Minibinder variants against a thioredoxin family protein

The target was a thioredoxin family protein, or possibly one domain of it.

Target sequence: MEAIMARETSVVTPERFQQGFSYSTYIEQIKVNKARFEEFYRFQVKPEDAAALKELVAHPNGPAKMLVLGEDWCGDVIRGMPMLARVAEAAGLEMSIFPRDDHHDIMNEFLKNGEWMSIPVAVFYTKDHEYICHWIERPASAEREIEEIGEAIRAENPDIDEQEFGRERRTRTAARSADWQQDSVTELRELLAASIK

Starting minibinder, 83 residues: MEGLSPRHREVLIELLAQIPRIEYDRGLGELLDDVSSTELERVVRRHLPEIVEEIKGIDPDSEEARAEVFRKAARRQAADLRR

Co-folded model of the target and the binder:
Amino acid sequence: MEAIMARETSVVTPERFQQGFSYSTYIEQIKVNKARFEEFYRFQVKPEDAAALKELVAHPNGPAKMLVLGEDWCGDVIRGMPMLARVAEAAGLEMSIFPRDDHHDIMNEFLKNGEWMSIPVAVFYTKDHEYICHWIERPASAEREIEEIGEAIRAENPDIDEQEFGRERRTRTAARSADWQQDSVTELRELLAASIK
Amino acid sequence: MEGLSPRHREVLIELLAQIPRIEYDRGLGELLDDVSSTELERVVRRHLPEIVEEIKGIDPDSEEARAEVFRKAARRQAADLRR
Repeated sequence: MEAIMARETSVVTPERFQQGFSYSTYIEQIKVNKARFEEFYRFQVKPEDAAALKELVAHPNGPAKMLVLGEDWCGDVIRGMPMLARVAEAAGLEMSIFPRDDHHDIMNEFLKNGEWMSIPVAVFYTKDHEYICHWIERPASAEREIEEIGEAIRAENPDIDEQEFGRERRTRTAARSADWQQDSVTELRELLAASIK
Repeated sequence: MEGLSPRHREVLIELLAQIPRIEYDRGLGELLDDVSSTELERVVRRHLPEIVEEIKGIDPDSEEARAEVFRKAARRQAADLRR
């Protein structure tokens, strides 16, 4: 109910949607992390996920357009936006990317828990530009596992200094990143299926 | 933004928009990979009162004064993120 009312006065018009970057033009203009974005872009949507996404697209009120908010310095964006690009390619969605810090009016419509400017955000619209749903930041598994990894590192080495803790956490989270990309696709499928009328 | 002249307010807005890039340029990019955008925003908000007071005390047209405030803010926030 609240999401429907908020979307009736959205700053994201069909014309505004057309003003964002494609994935390729986004990558051409970022200032940092291009190699890392390209590494995560090696992710492939599984055939069964692609088939399920195409079935969702085929619904009369299915997704056609995906707006993405992000920034090139953000680890969740570096992992997630390449995955979102692969989802758009596999499903045949039109993707349009907006840097968060140049588009606060858009960001303010998709705050995590109504409060935080958390990125990436993926917002899905029908071909007639009707809002369907949005997905924010990271899959639930990543949220849980990052906390568990930190706890495990400290339990294994209670005297660990901050630099070594950070290195160890980066190593363990990097090892999980491909699974978190896949978990995100699963969440997107479920969210879209639940949200299409 | 209480107590800030229009010129000082512009400096604050510029700083807030640039903090993630300032930390990255100082060789802290790997730390940002471990920090969510949500956590970074919490750190920025925690230090905002100090940043406002520091900005109030400078000549907003001085590039050197602005750079010093930006450097101090980035250093303070990086130390907070490491905890």

The site on the target included the loop segments Lys31 to Asn33, Glu71 to Cys74 and Glu115 to Ile119, along with Glu137 and the helical residues Arg36 and Arg170. It presented two tryptophans, Trp73 and Trp116, among many charged groups. All structures and outcomes below were computed predictions of the interface, not measurements. Each trial was built on and compared with the best design so far, called the reference.

Trial 1. Thr38→Phe replaced a threonine in binder helix 3 that lay against target Trp116 and hydrogen-bonded to Ser118 and Glu137. Set against the reference, the variant was a weaker predicted binder and was dropped. It could not be placed reliably on the target. The ring may have been too bulky, and it had no hydroxyl for those bonds.

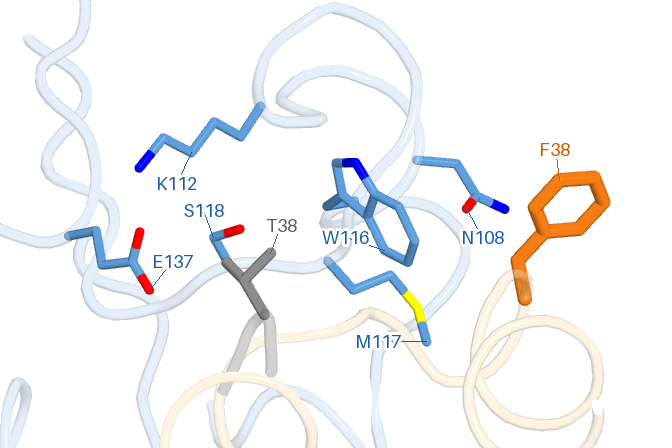
Thr38→Phe overlaid on the reference pose near target Trp116, Ser118 and Glu137, with the old side chain gray, the new one orange and target residues blue. In every panel, a dashed line is a polar contact in that particular model; the text goes by what most predictions agree on, which may be fewer bonds.

Trial 2. Ser37→Leu changed a helix 3 serine that touched target Ile119 and hydrogen-bonded to its backbone. Engineered into the reference, the substitution loosened predicted binding and was not kept. The binding mode became uncertain. Leucine cannot make that side-chain bond and probably crowded the target loop.

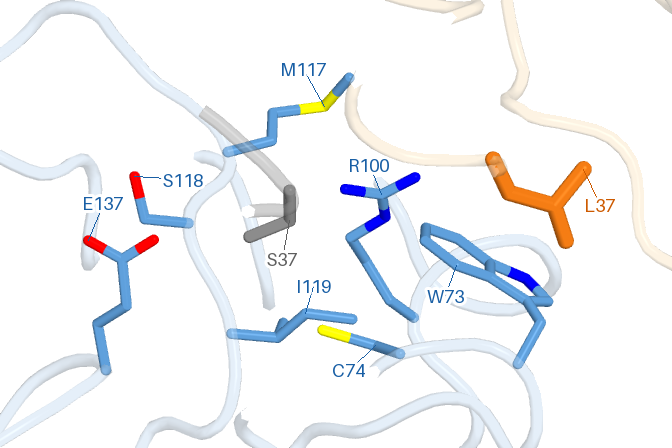
Ser37→Leu overlaid on the reference pose near target Trp73, Ser118 and Ile119.

Trial 3. Glu30→Gln neutralized a helix 2 residue that only grazed target Arg170. Swapped into the reference, it impaired predicted binding and was discarded. No dependable complex emerged. So slight a contact explains little, although longer-range attraction to the arginine may have mattered.

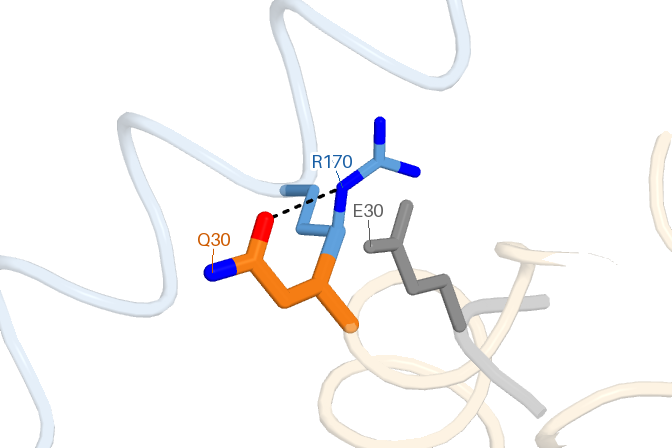
Glu30→Gln beside target Arg170.

Trial 4. Arg21→Lys and Glu41→Phe were made together. In helix 1, Arg21 had formed salt bridges with target Glu71 and Asp72; in helix 3, Glu41 had rested on target Trp116 and Met117 and hydrogen-bonded to the latter's backbone. The variant was predicted to bind more weakly and was dropped. Its placement was unresolved. Either lysine's shorter reach or the loss of the glutamate's hydrogen bond could have been responsible.

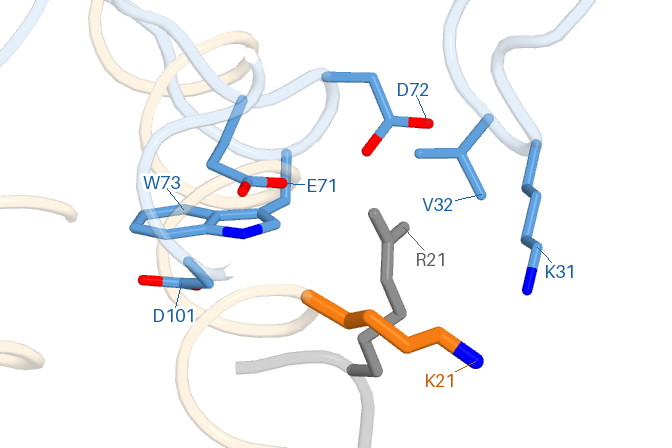
Arg21→Lys overlaid on the reference pose near target Glu71, Asp72 and Trp73.

Trial 5. Arg21→Tyr exchanged the arginine that paired with target Glu71 and Asp72 for an aromatic residue. The substitution greatly tightened predicted binding, and the variant became the reference. Tyr21 hydrogen-bonded to both acids and packed against target Lys31, Val32, Asp72 and Trp73. Elsewhere, binder Ser37 gained a hydrogen bond to target Glu137, while binder Asp33 lost its packing against target Arg36. The ring probably helped by burying more surface while still satisfying the polar partners.

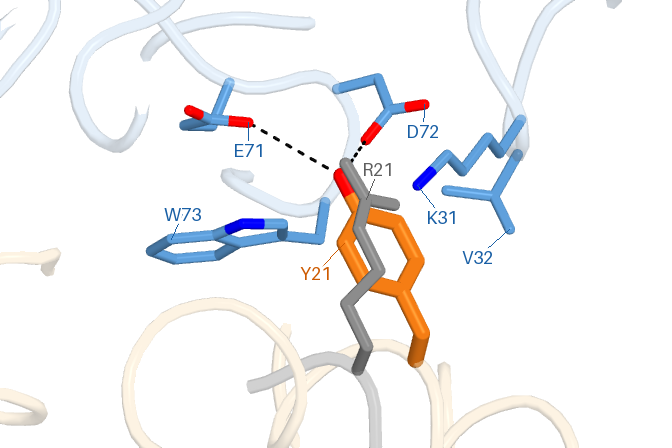
Arg21→Tyr among target Lys31, Val32, Glu71, Asp72 and Trp73.

Trial 6. Ile13→Glu in helix 1 and Glu30→Asp in helix 2 altered residues that brushed target His104 and Arg170, respectively. Together they impaired predicted binding and were not kept. Glu13 had no stable contact, Asp30 still brushed Arg170, and binder Asp34 gained a salt bridge to target Arg169. These contacts did not explain the decline.

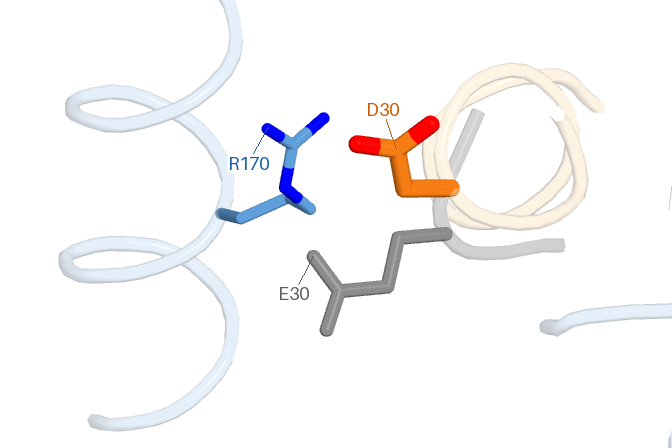
Glu30→Asp beside target Arg170.

Trial 7. Thr38→His put an imidazole where threonine had touched target Trp116 and bonded to Ser118 and Glu137. Set against the reference, the variant was a far weaker predicted binder and was dropped. It had no reliable placement, suggesting that hydrogen-bonding ability was not enough in a larger side chain.

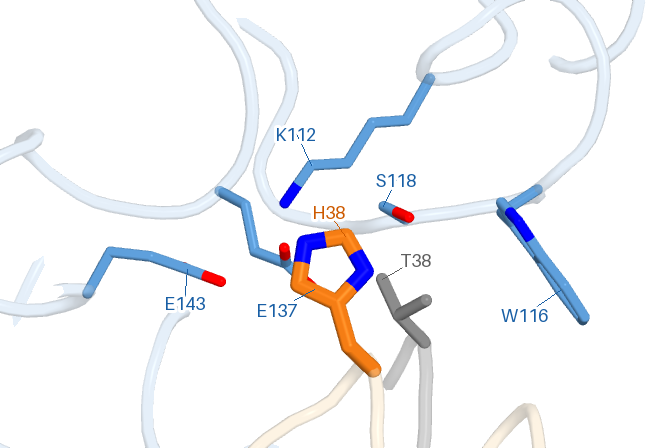
Thr38→His overlaid on the reference pose near target Trp116, Ser118 and Glu137.

Trial 8. Leu16→Tyr enlarged a helix 1 residue with no persistent target contact. Engineered into the reference, it greatly loosened predicted binding and was discarded. The complex became uncertain. Interface contacts offered no explanation, though tyrosine may have disturbed the binder's own packing.

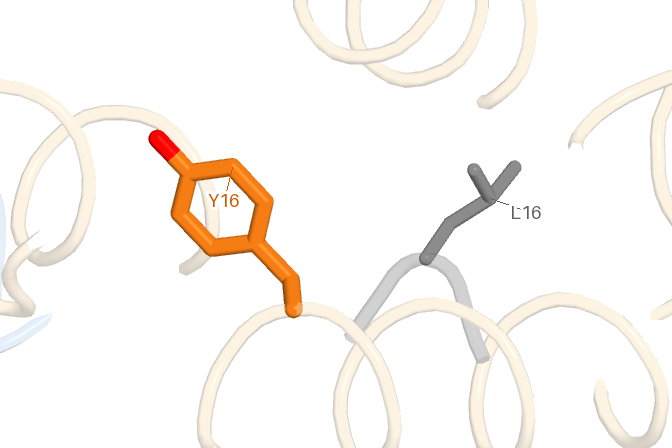
Leu16→Tyr overlaid on the reference pose, with no target residue close enough to draw.

Trial 9. Thr38→Asn offered an amide in place of the threonine that engaged target Trp116, Ser118 and Glu137. The swap severely impaired predicted binding and was not kept. No trustworthy pose was obtained. Since asparagine is also small and polar, threonine's branched shape or hydroxyl position probably mattered.

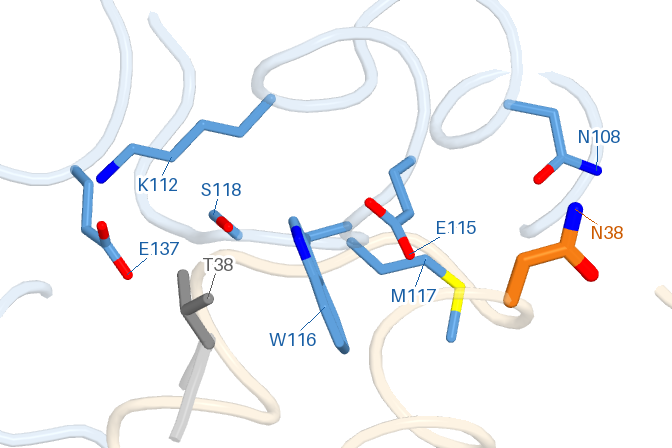
Thr38→Asn overlaid on the reference pose near target Trp116, Ser118 and Glu137.

Trial 10. Thr38→Ser removed the methyl group of that same threonine, and Arg45→Tyr replaced a helix 3 arginine that lay on target Trp116 and held Glu115 by a salt bridge and a hydrogen bond to its backbone. The variant was a much weaker predicted binder and was dropped. Its contacts could not be assigned. Loss of methyl packing, the charge pair or both may have been the cause.

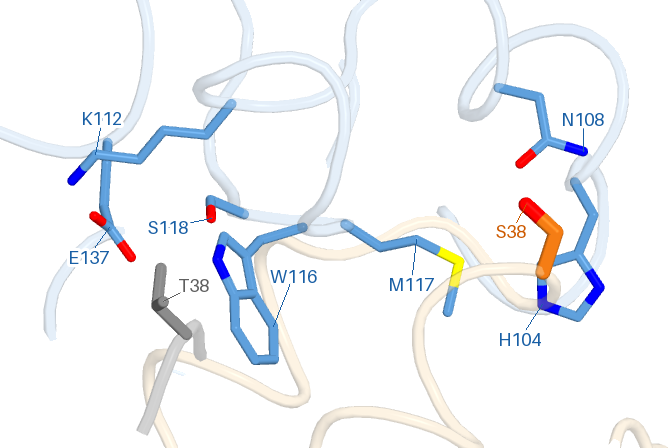
Thr38→Ser overlaid on the reference pose near target Trp116, Ser118 and Glu137.

Trial 11. Leu32→Tyr changed a helix 2 residue that skimmed target Trp73, while Ser37→Gln lengthened the side chain bonded to target Glu137 and the Ile119 backbone. The pair greatly loosened predicted binding and was discarded. The binding mode was unresolved. Crowding at binder position 37 would agree with trial 2, but the tyrosine may also have contributed.

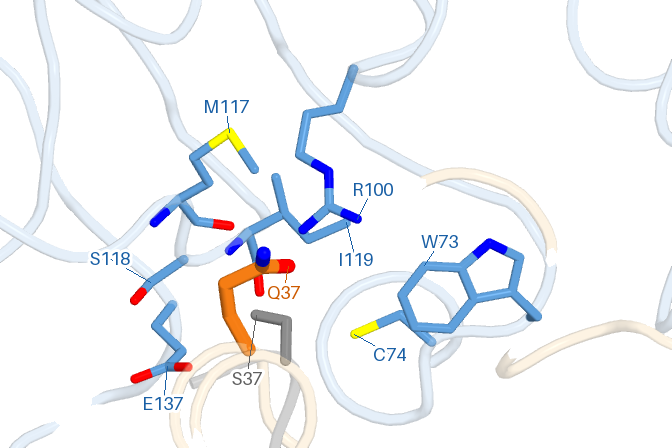
Ser37→Gln overlaid on the reference pose near target Trp73, Ile119 and Glu137.

Trial 12. Arg71→Asp and Gln77→Val changed two residues in binder helix 4, neither in steady contact with the target. Swapped in together, they boosted predicted binding, and this variant became the reference. Neither new residue engaged the target, although binder Ser37 now packed against target Trp73. The benefit was presumably indirect, perhaps through overall charge or helix packing, and could not be assigned to either substitution.

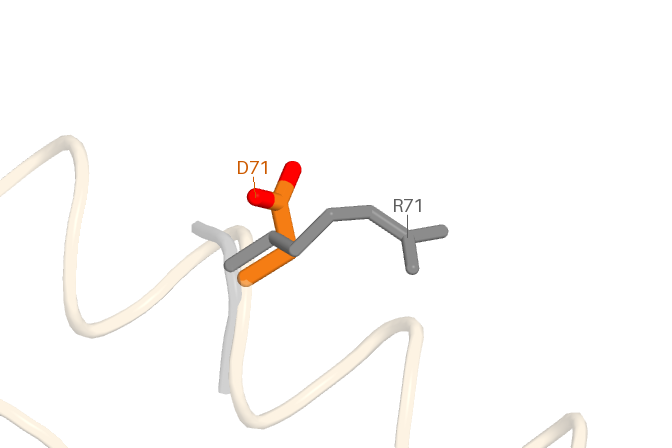
Arg71→Asp, with no target residue close enough to draw.

Trial 13. Glu41→Trp and Arg45→Phe replaced two helix 3 residues that lay against target Trp116 and bonded to Met117 and Glu115, respectively. Set against the reference, the variant was a far weaker predicted binder and was dropped. Trp41 still touched target Trp116 and Met117 but lacked the hydrogen bond, and Phe45 made no lasting contact. Aromatic bulk apparently could not replace the polar links to this loop.

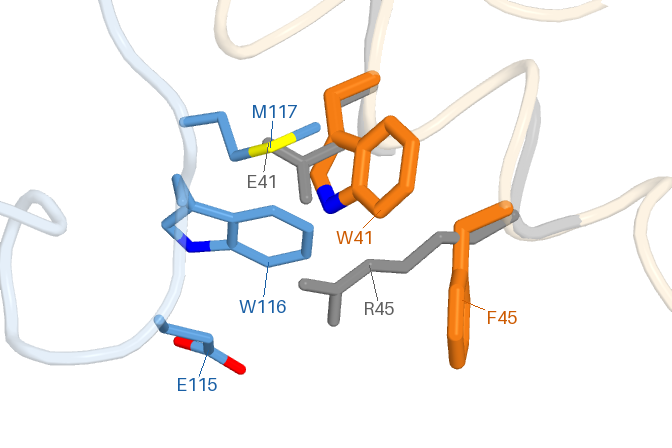
Glu41→Trp and Arg45→Phe beside target Glu115, Trp116 and Met117.

Trial 14. Lys72→Arg altered a binder helix 4 residue with no stable target contact. The substitution roughly preserved predicted binding, and the reference stayed unchanged. Arginine likewise did not engage the target and kept the positive charge, which probably accounted for the tolerance.

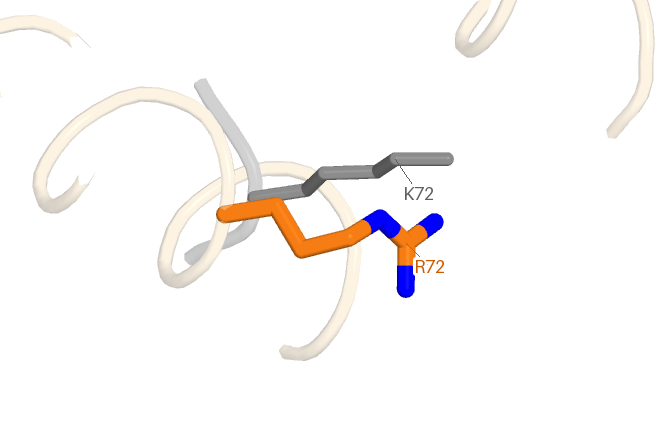
Lys72→Arg, with no target residue near enough to show.

Trial 15. Leu15→Gly in helix 1 was combined with Lys72→Arg; neither original residue had consistently touched the target. The pair left predicted binding about the same and was not carried forward. Both positions stayed out of the interface, which may explain the result, although the backbone of binder Thr38 gained a hydrogen bond to target Glu137.

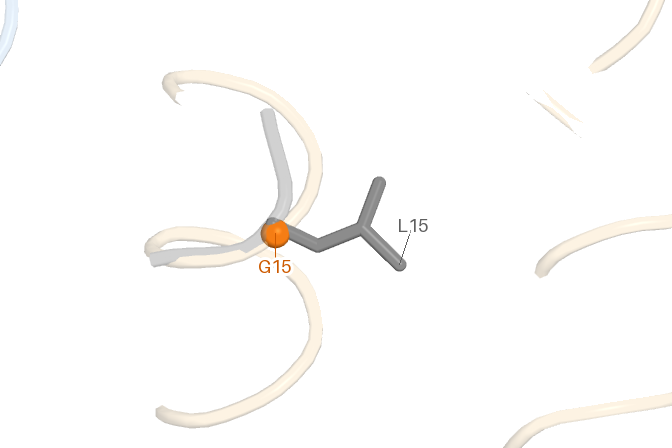
Leu15→Gly, with no target residue near enough to show.

Trial 16. Tyr24→Thr was paired with Thr38→Arg. In helix 1, Tyr24 had packed against target Val32 and Trp73 and hydrogen-bonded to Asn33, while Thr38 had engaged target Trp116, Ser118 and Glu137. The variant was a much weaker predicted binder and was dropped. Thr24 made no steady contact. Arg38 still touched target Trp116 and formed a salt bridge with Glu143, but lost threonine's hydrogen bonds and approached the positive target residues Lys112 and Arg138. Binder Ala17 also lost its packing on target Asp101, and binder Ser37 its bond to target Glu137. Lost packing and charge repulsion may both have contributed.

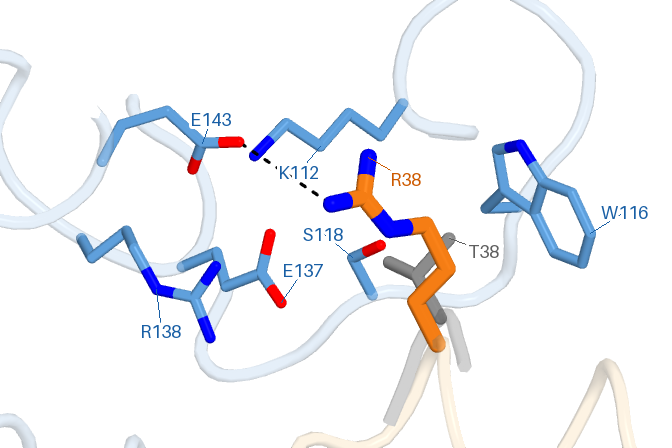
Thr38→Arg among target Lys112, Trp116, Glu137, Arg138 and Glu143.

Trial 17. Asp34→His changed a residue in the loop between binder helices 2 and 3 that rested against target Arg170. Swapped into the reference, it severely impaired predicted binding and was discarded. His34 held no stable contact, the binder shifted, and its Tyr21 lost the hydrogen bond to target Glu71. An acid near the arginine may have helped to orient the whole binder.

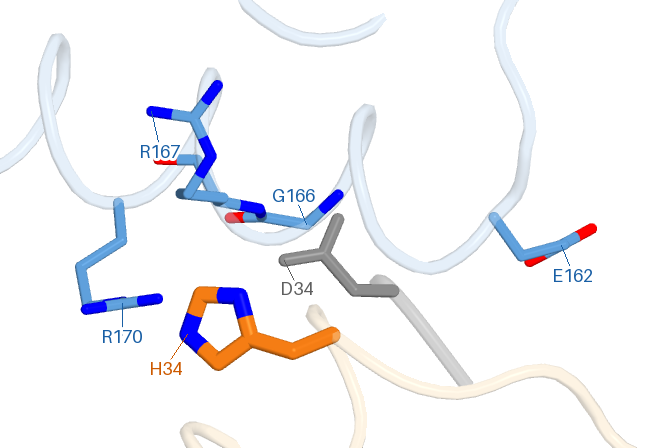
Asp34→His, with the old binder overlaid on the new pose, near target Glu162, Gly166, Arg167 and Arg170.

The best design overall came from trial 12 and carried Arg21→Tyr, Arg71→Asp and Gln77→Val. It was predicted to bind far better than the starting design, with a confidently modelled interface.

Final sequence: MEGLSPRHREVLIELLAQIPYIEYDRGLGELLDDVSSTELERVVRRHLPEIVEEIKGIDPDSEEARAEVFDKAARRVAADLRR

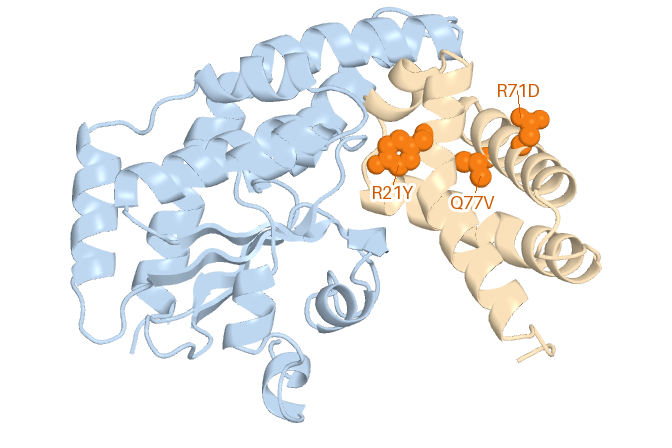
The final complex, with the target pale blue, the binder pale orange and side chains that differ from the start as orange spheres.

The predictions favored an interface carried mainly by binder helices 1 and 3. In helix 1, tyrosines at 21 and 24 combined ring packing against target Val32 and Trp73 with hydrogen bonds, although only position 21 was tested alone. Binder Pro20 and Leu40, never varied, also covered Trp73. In helix 3, the preference was for the small hydroxyl residues Ser37 and Thr38 beside target Ser118, Ile119 and Glu137. It also included Glu41 and Arg45, varied only in paired substitutions, whose polar ends held the target loop around Trp116. Near target Arg170, the acidic binder residues Glu30 and Asp34 were favored.

The predictions disfavored larger side chains at binder positions 37 and 38, aromatic replacements for the charged pair at 41 and 45, and removal of the acids facing target Arg170. Positions outside the interface could also matter: Tyr16 was strongly disfavored, Gly15 and Arg72 were tolerated, and Asp71 and Val77 were favored as a pair.